The target was the MI domain of human eukaryotic translation initiation factor 4 gamma 2.

Target sequence: ELLKLTETVVTEYLNSGNANEAVNGVREMRAPKHFLPEMLSKVIILSLDRSDEDKEKASSLISLLKQEGIATSDNFMQAFLNVLDQCPKLEVDIPLVKSYLAQFAARAIISELVSISELAQPLE

Starting minibinder, 73 residues: MTDKEYYDLFARKFVALVNSNVSDEEEQRRVNDMLSIANSIKDPKLRNLALIFLEALKIYLKKRKRVARAAAQ

The two are predicted to dock like this:
């Protein structure tokens, strides 16, 4: 299943920091484009109970996937909204999850992963 | 105002503040205004999104000022 492959690739990346292997792993999944928001949401979620350094690694992977043409800013935005919808559930084990999401959003703005003009459009 | 109208207003003020270089006092006034707009949104999903992006904006502006101060040394 693509979710299991995603968990494997992301976990290995967060442990090792080997960005090239992570990108290659994602490419080998041959995931359809509609899976990308779910993949990126998994990158965020798997980092939530890890160190601040690992959360920064997660943001770096998302940015790299965009740079490599694998993922888009819209994919990230959909992923972010998906994680936000899960906050009531995630807060049970991770009380600071909304603070962590604000940090993910800030890092995304700094790295231009999220276009500021996309924020001017209403959510659907 | 509808939730959509409040969110559109919030987003416009977000973009304006990102693109501006205002005093800390004016920044705080705009942040407070945006907070009031976000809290006027009735749909909890959309309200939470606005509030999280407001927090992200504050983080971004703080980092931008820190970088600017370092560059001026």
């Amino acid at each position: 299943e693509l979710l299991k492959l995603t968990e494997t690739v992301v976990t290995e990346y967060l442990n090792s920091g080997n960005a090239n292997e992570a990108v290659n792993g994602v490419r080998e999944m041959r995931a359809p484009k509609h899976f990308l928001p779910e993949m990126l949401s998994k990158v965020i979620i798997l980092s939530l109970d890890r160190s601040d350094e690992d959360k920064e690694k997660a943001s770096s992977l998302i940015s790299l996937l965009k740079q490599e043409g694998i993922a888009t800013s819209d994919n990230f935005m959909q992923a972010f909204l998906n994680v936000l919808d899960q906050c009531p559930k995630l807060e049970v084990d991770i009380p600071l999850v909304k603070s962590y999401l604000a940090q993910f959003a800030a890092r995304a703005i700094i790295s231009e992963l999220v276009s500021i003009s996309e924020l001017a459009q209403p959510l659907e | 105002m509808t939730d959509k109208e409040y969110y559109d207003l919030f987003a416009r003020k977000f973009v304006a503040l990102v693109n501006s270089n205002v005093s800390d006092e004016e920044e705080q006034r705009r942040v407070n205004d945006m907070l009031s707009i976000a809290n006027s949104i009735k749909d909890p999903k959309l309200r939470n999104l606005a509030l999280i992006f407001l927090e992200a904006l504050k983080i971004y502006l703080k980092k931008r000022k820190r970088v600017a101060r370092a560059a001026a040394q």

All structures and changes in binding were predicted by computation, and none was confirmed by measurement.

The first candidate had leucine in place of Ile52, a residue of the binder's third helix that lay against the target's Phe80, Leu84, Lys98, Leu101 and Ala102. As far as predicted binding went, the swap was neutral, and the starting design remained the parent, the best design so far. Leucine kept the contacts with Phe80, Leu101 and Ala102, which suggested that this largely hydrophobic patch accepted either branching pattern.

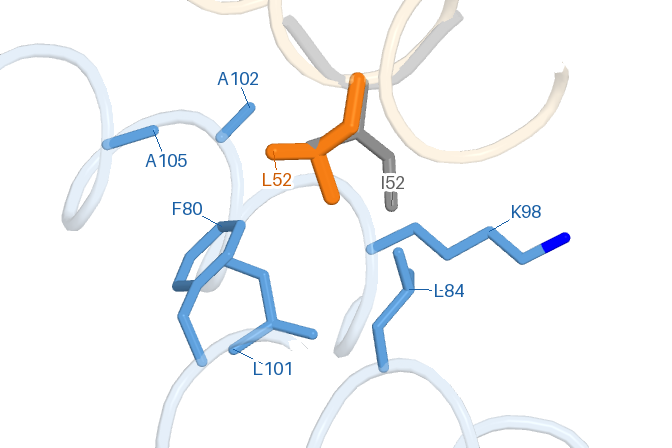
Leucine (orange) in place of Ile52 (gray), with the target's Phe80, Leu84, Lys98, Leu101, Ala102 and Ala105 in blue. Here and below, any dashes link polar atoms that lie close in one sampled model; the text goes by what most predictions agree on, which may be fewer bonds.

The next candidate had leucine in place of Phe53, which reached from helix 3 to the target's Met77, Phe80, Ala105 and Leu119. Its predicted affinity exceeded that of the parent, and the swap was carried forward. Leucine touched only Leu119, while the target's Ile116 traded contact with the binder's Val15 for Phe14. The smaller side chain may have let the binder settle more comfortably.

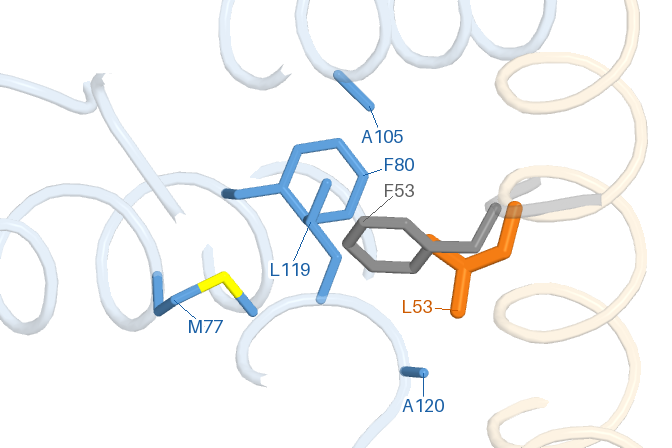
Leucine in place of Phe53, with the target's Met77, Phe80, Ala105, Leu119 and Ala120.

Isoleucine was then tried in place of the new Leu53, which rested on the target's Leu119. It was expected to leave binding about as it was, so leucine stayed. Isoleucine only grazed the target's Leu119 and Pro122, a hint that close packing here was not essential.

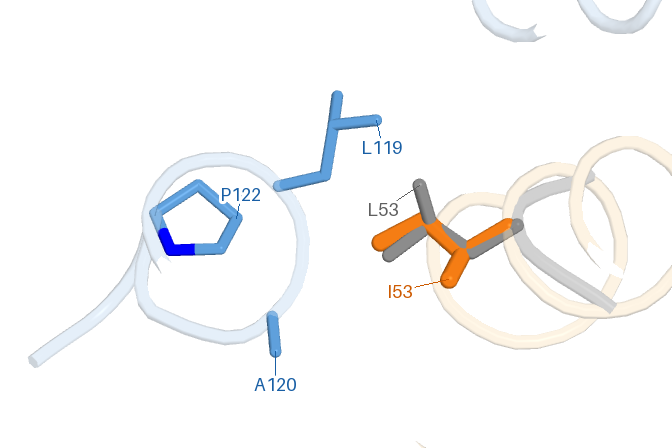
Isoleucine in place of Leu53, with the target's Leu119, Ala120 and Pro122.

In helix 1, methionine went in place of Tyr7, which touched the target's Ala120 and hydrogen-bonded to its backbone. Modelled binding was impaired, and the swap was dropped. Methionine still touched Ala120 but lacked the hydrogen bond, a loss that a new salt bridge from the binder's Lys4 to the target's Glu124 apparently did not offset.

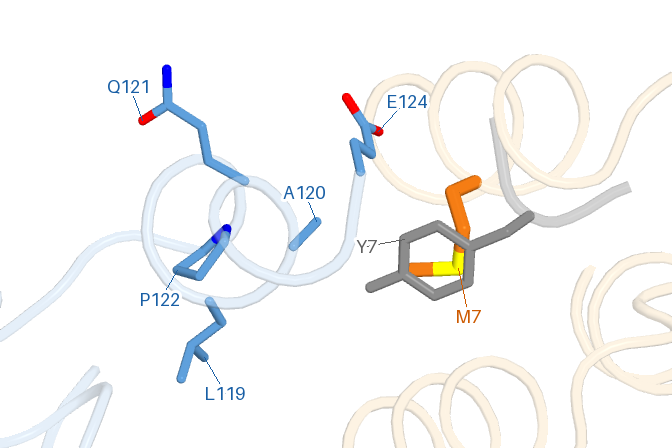
Methionine in place of Tyr7, with the target's Leu119, Ala120, Gln121, Pro122 and Glu124.

Another candidate had glutamine in place of Ile52, which in this parent contacted the target's Lys98, Leu101 and Ala102. For predicted binding the swap was strongly detrimental, and isoleucine was retained. The binder could not be placed reliably on the target, so no new contacts could be read. The cost of burying a polar amide in a hydrophobic patch was a plausible cause.

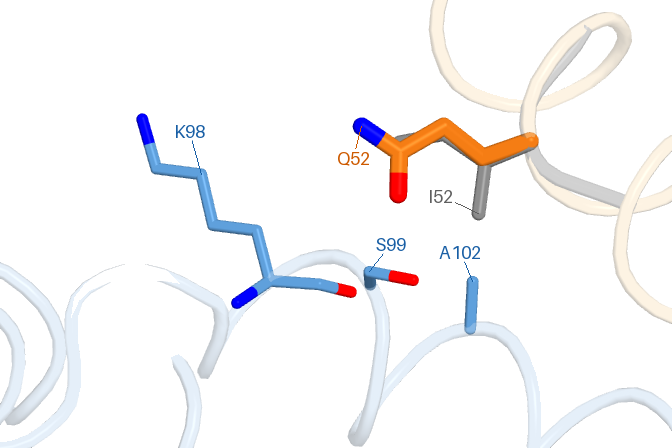
Glutamine in place of Ile52, with the parent laid onto the new pose and the target's Lys98, Ser99 and Ala102 drawn.

Phenylalanine in place of Tyr7 removed the hydroxyl from the side chain that bonded to the backbone of the target's Ala120. The computed affinity trailed far behind that of the parent, which stayed unchanged. No trustworthy bound arrangement emerged. Together with the methionine result, this pointed to the hydroxyl as important, though it did not explain why phenylalanine fared worse.

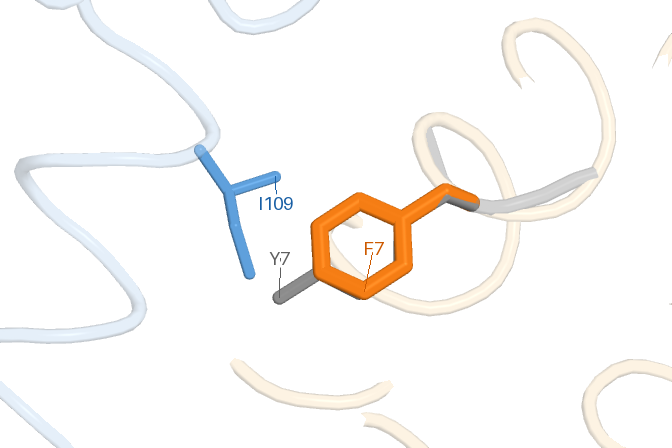
Phenylalanine in place of Tyr7, with the parent laid onto the new pose and the target's Ile109 drawn.

Serine was put in place of Thr2, a binder loop residue with no lasting hold on the target. The swap was expected to make little difference to binding and was not kept. Serine made no stable contact either, so the position probably lay outside the interface.

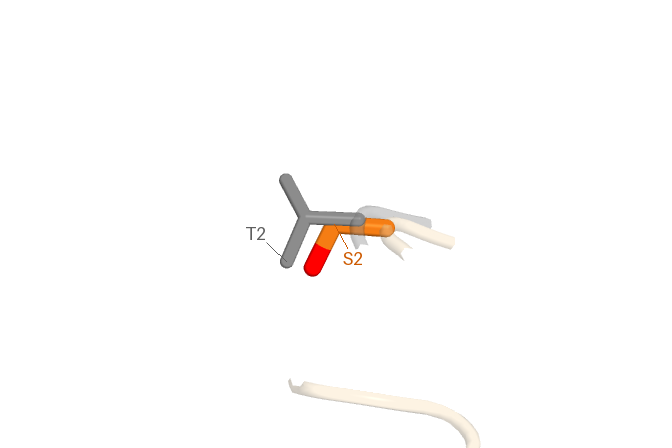
Serine in place of Thr2, with no target residue near enough to draw.

Back in helix 3, valine went in place of Leu53, a neighbour of the target's Leu119. Predicted binding was essentially unchanged, and leucine remained. Valine met the target's Ile116 instead, and the binder's Leu49 left the target's Leu81 and Leu84. Position 53 seemed to tolerate several aliphatic shapes, even when the contacts around it shifted.

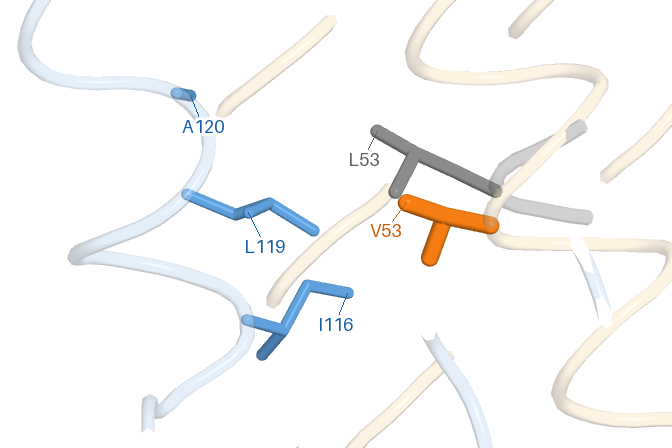
Valine in place of Leu53, with the target's Ile116, Leu119 and Ala120.

The following candidate had arginine in place of Lys45, a helix 3 residue that lay against the target's Asp85 and formed a salt bridge with it. The swap was highly beneficial to predicted binding, and this candidate became the parent. Arginine made the same contacts, so these alone did not explain the gain. Its flat guanidinium group may have paired with the carboxylate in a better geometry than lysine's amine could.

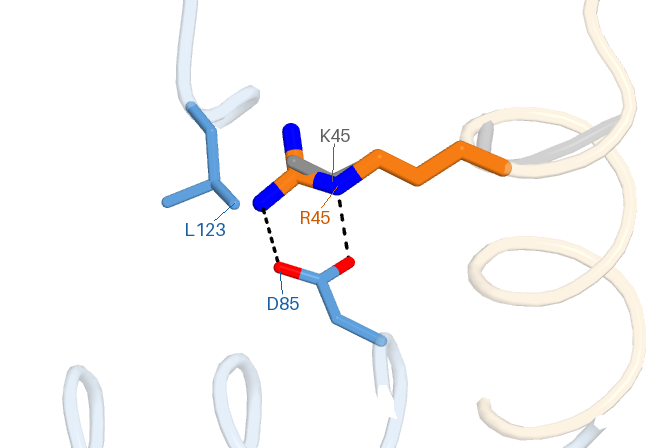
Arginine in place of Lys45, with the target's Asp85 and Leu123.

Farther along helix 3, tyrosine went in place of Lys63, which touched the target's Ile110. The modelled affinity far exceeded the parent's, and the swap was adopted. Tyrosine had the same partner, but its broad ring probably covered that hydrophobic side chain better than a flexible, charged lysine did.

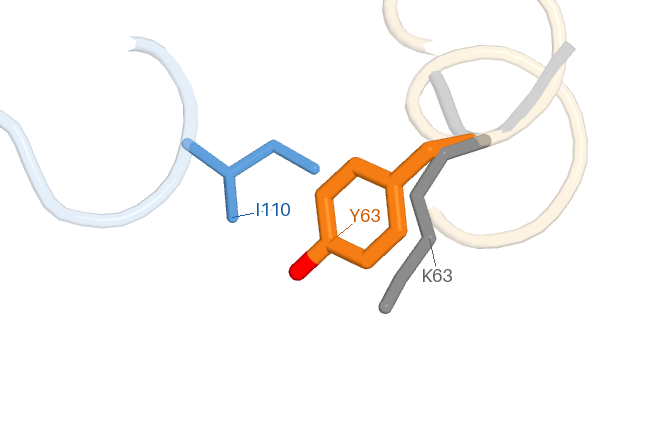
Tyrosine in place of Lys63, with the target's Ile110.

Tyrosine was also tried in place of Asn19, a helix 1 residue without a consistent target partner. Binding was expected to stay much the same, and the parent was retained. The new ring only brushed the target's Ile116, presumably burying too little surface to matter.

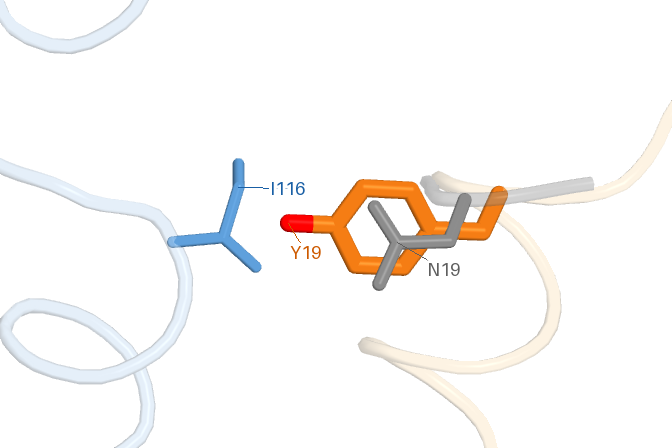
Tyrosine in place of Asn19, with the target's Ile116.

In the same helix, serine went in place of Asp8, which made no persistent contact with the target. Computed binding was about unchanged, and the swap was set aside. Serine found no partner either, and although the binder's Tyr7 gained a hydrogen bond to the backbone of the target's Gln121, this brought no evident benefit.

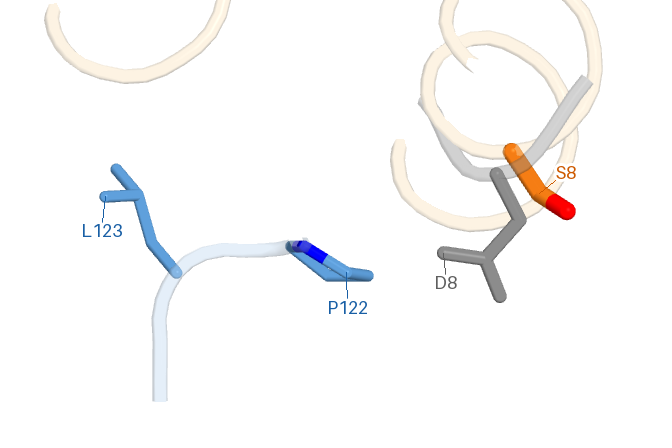
Serine in place of Asp8, with the target's Pro122 and Leu123.

The next candidate had asparagine in place of Ile52, then nestled among the target's Phe80, Leu84, Lys98, Leu101 and Ala102. In terms of predicted binding the swap was detrimental, and it was not kept. Asparagine still touched Phe80, Leu84 and Ala102 and hydrogen-bonded to the Lys98 backbone, but lost Leu101. The bond probably did not repay the cost of stripping water from an amide, consistent with glutamine's poor result and leucine's neutral one.

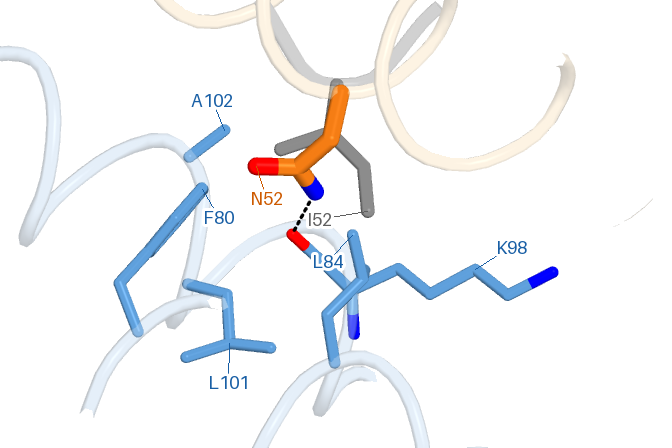
Asparagine in place of Ile52, with the target's Phe80, Leu84, Lys98, Leu101 and Ala102.

Phenylalanine in place of Leu53 restored the starting residue at a position that now touched the target's Phe80 and Leu119. Its predicted affinity trailed the parent's, so leucine stayed. The ring kept those partners and added the target's Ala105, while the binder's Phe14 lost the target's Ala120. Phenylalanine had now ranked below leucine in two backgrounds despite its wider reach, suggesting that its bulk disturbed the fit nearby.

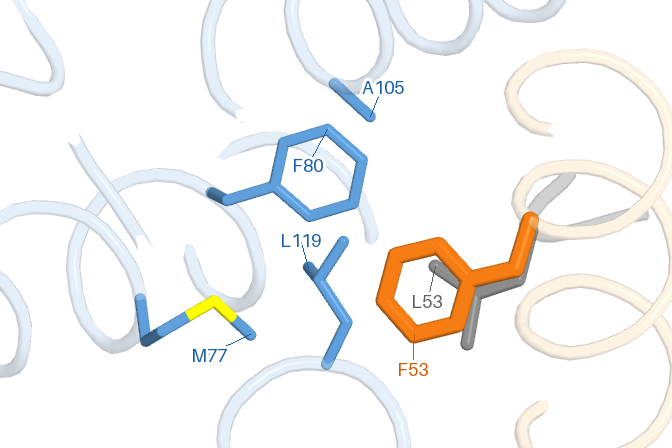
Phenylalanine in place of Leu53, with the target's Met77, Phe80, Ala105 and Leu119.

In helix 1, glycine went in place of Val18, which leaned on the target's Ile116. The swap was expected to improve binding and was carried forward. Glycine hardly reached Ile116, but the binder's Tyr60 now met that residue, and its Phe14 gained the target's Leu119. Glycine usually destabilizes a helix, so the gain may have come from making room for these aromatic side chains to pack.

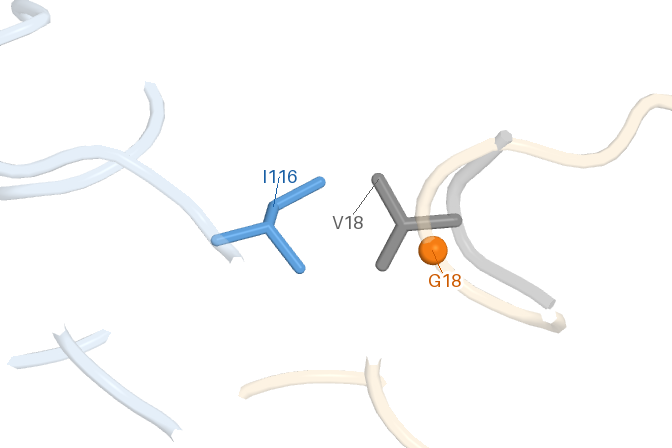
Glycine in place of Val18, with the target's Ile116.

Another candidate had alanine in place of Asn48, a helix 3 residue hydrogen-bonded to the target's Lys98. Modelled binding was effectively unchanged, and asparagine was retained. Alanine lost the bond and only skimmed the target's Leu84 and Lys98. The bond may have been worth little, or alanine's preference for helices may have compensated.

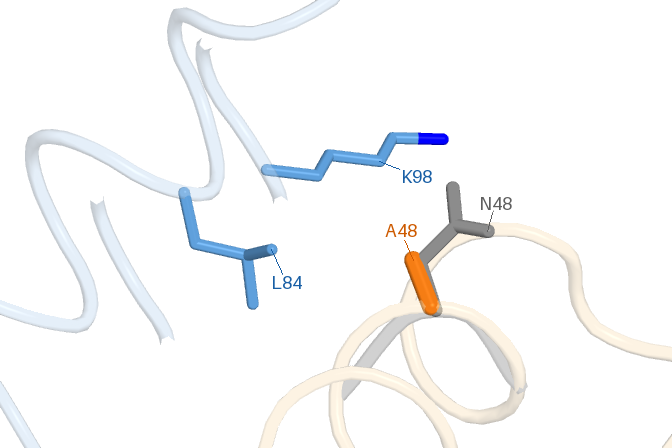
Alanine in place of Asn48, with the target's Leu84 and Lys98.

The best design overall had glycine in place of Val18, arginine in place of Lys45, leucine in place of Phe53 and tyrosine in place of Lys63. It was predicted to bind far better than the starting design, and its interface was modelled with confidence.

Final sequence: MTDKEYYDLFARKFVALGNSNVSDEEEQRRVNDMLSIANSIKDPRLRNLALILLEALKIYLKYRKRVARAAAQ

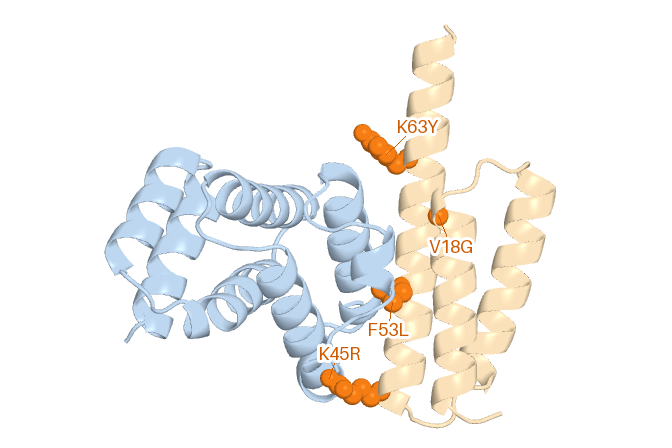
The whole final complex, with the target in pale blue, the binder in pale orange and the side chains that differ from the start as orange spheres.

Taken together, the predictions favored a binder whose third helix presented a mostly hydrophobic face. Leu49, Ile52 and Leu53 gathered around the target's Phe80, Ala56 and Ile59 covered its Ala102 and Ala106, and Tyr60 and Tyr63 met its Ile110. Binder position 52 did best with isoleucine or leucine, position 53 with a branched aliphatic residue, and position 63 with tyrosine rather than lysine. Among the polar contacts, arginine was strongly preferred to lysine at position 45, opposite the target's Asp85. The binder's Asn48 appeared dispensable, while the hydrogen bond from its Glu55 to the target's Ser99 went untested.

On helix 1, the predictions favored Tyr7 bonding to the backbone of the target's Ala120, and glycine over valine at position 18, with Phe14 lying across the target's Ile116, Leu119 and Ala120. Swaps at binder positions 2, 8 and 19 offered no clear advantage. The choices predicted to weaken binding were a polar amide at position 52, a phenyl ring at position 53 and either replacement that removed the hydroxyl of Tyr7.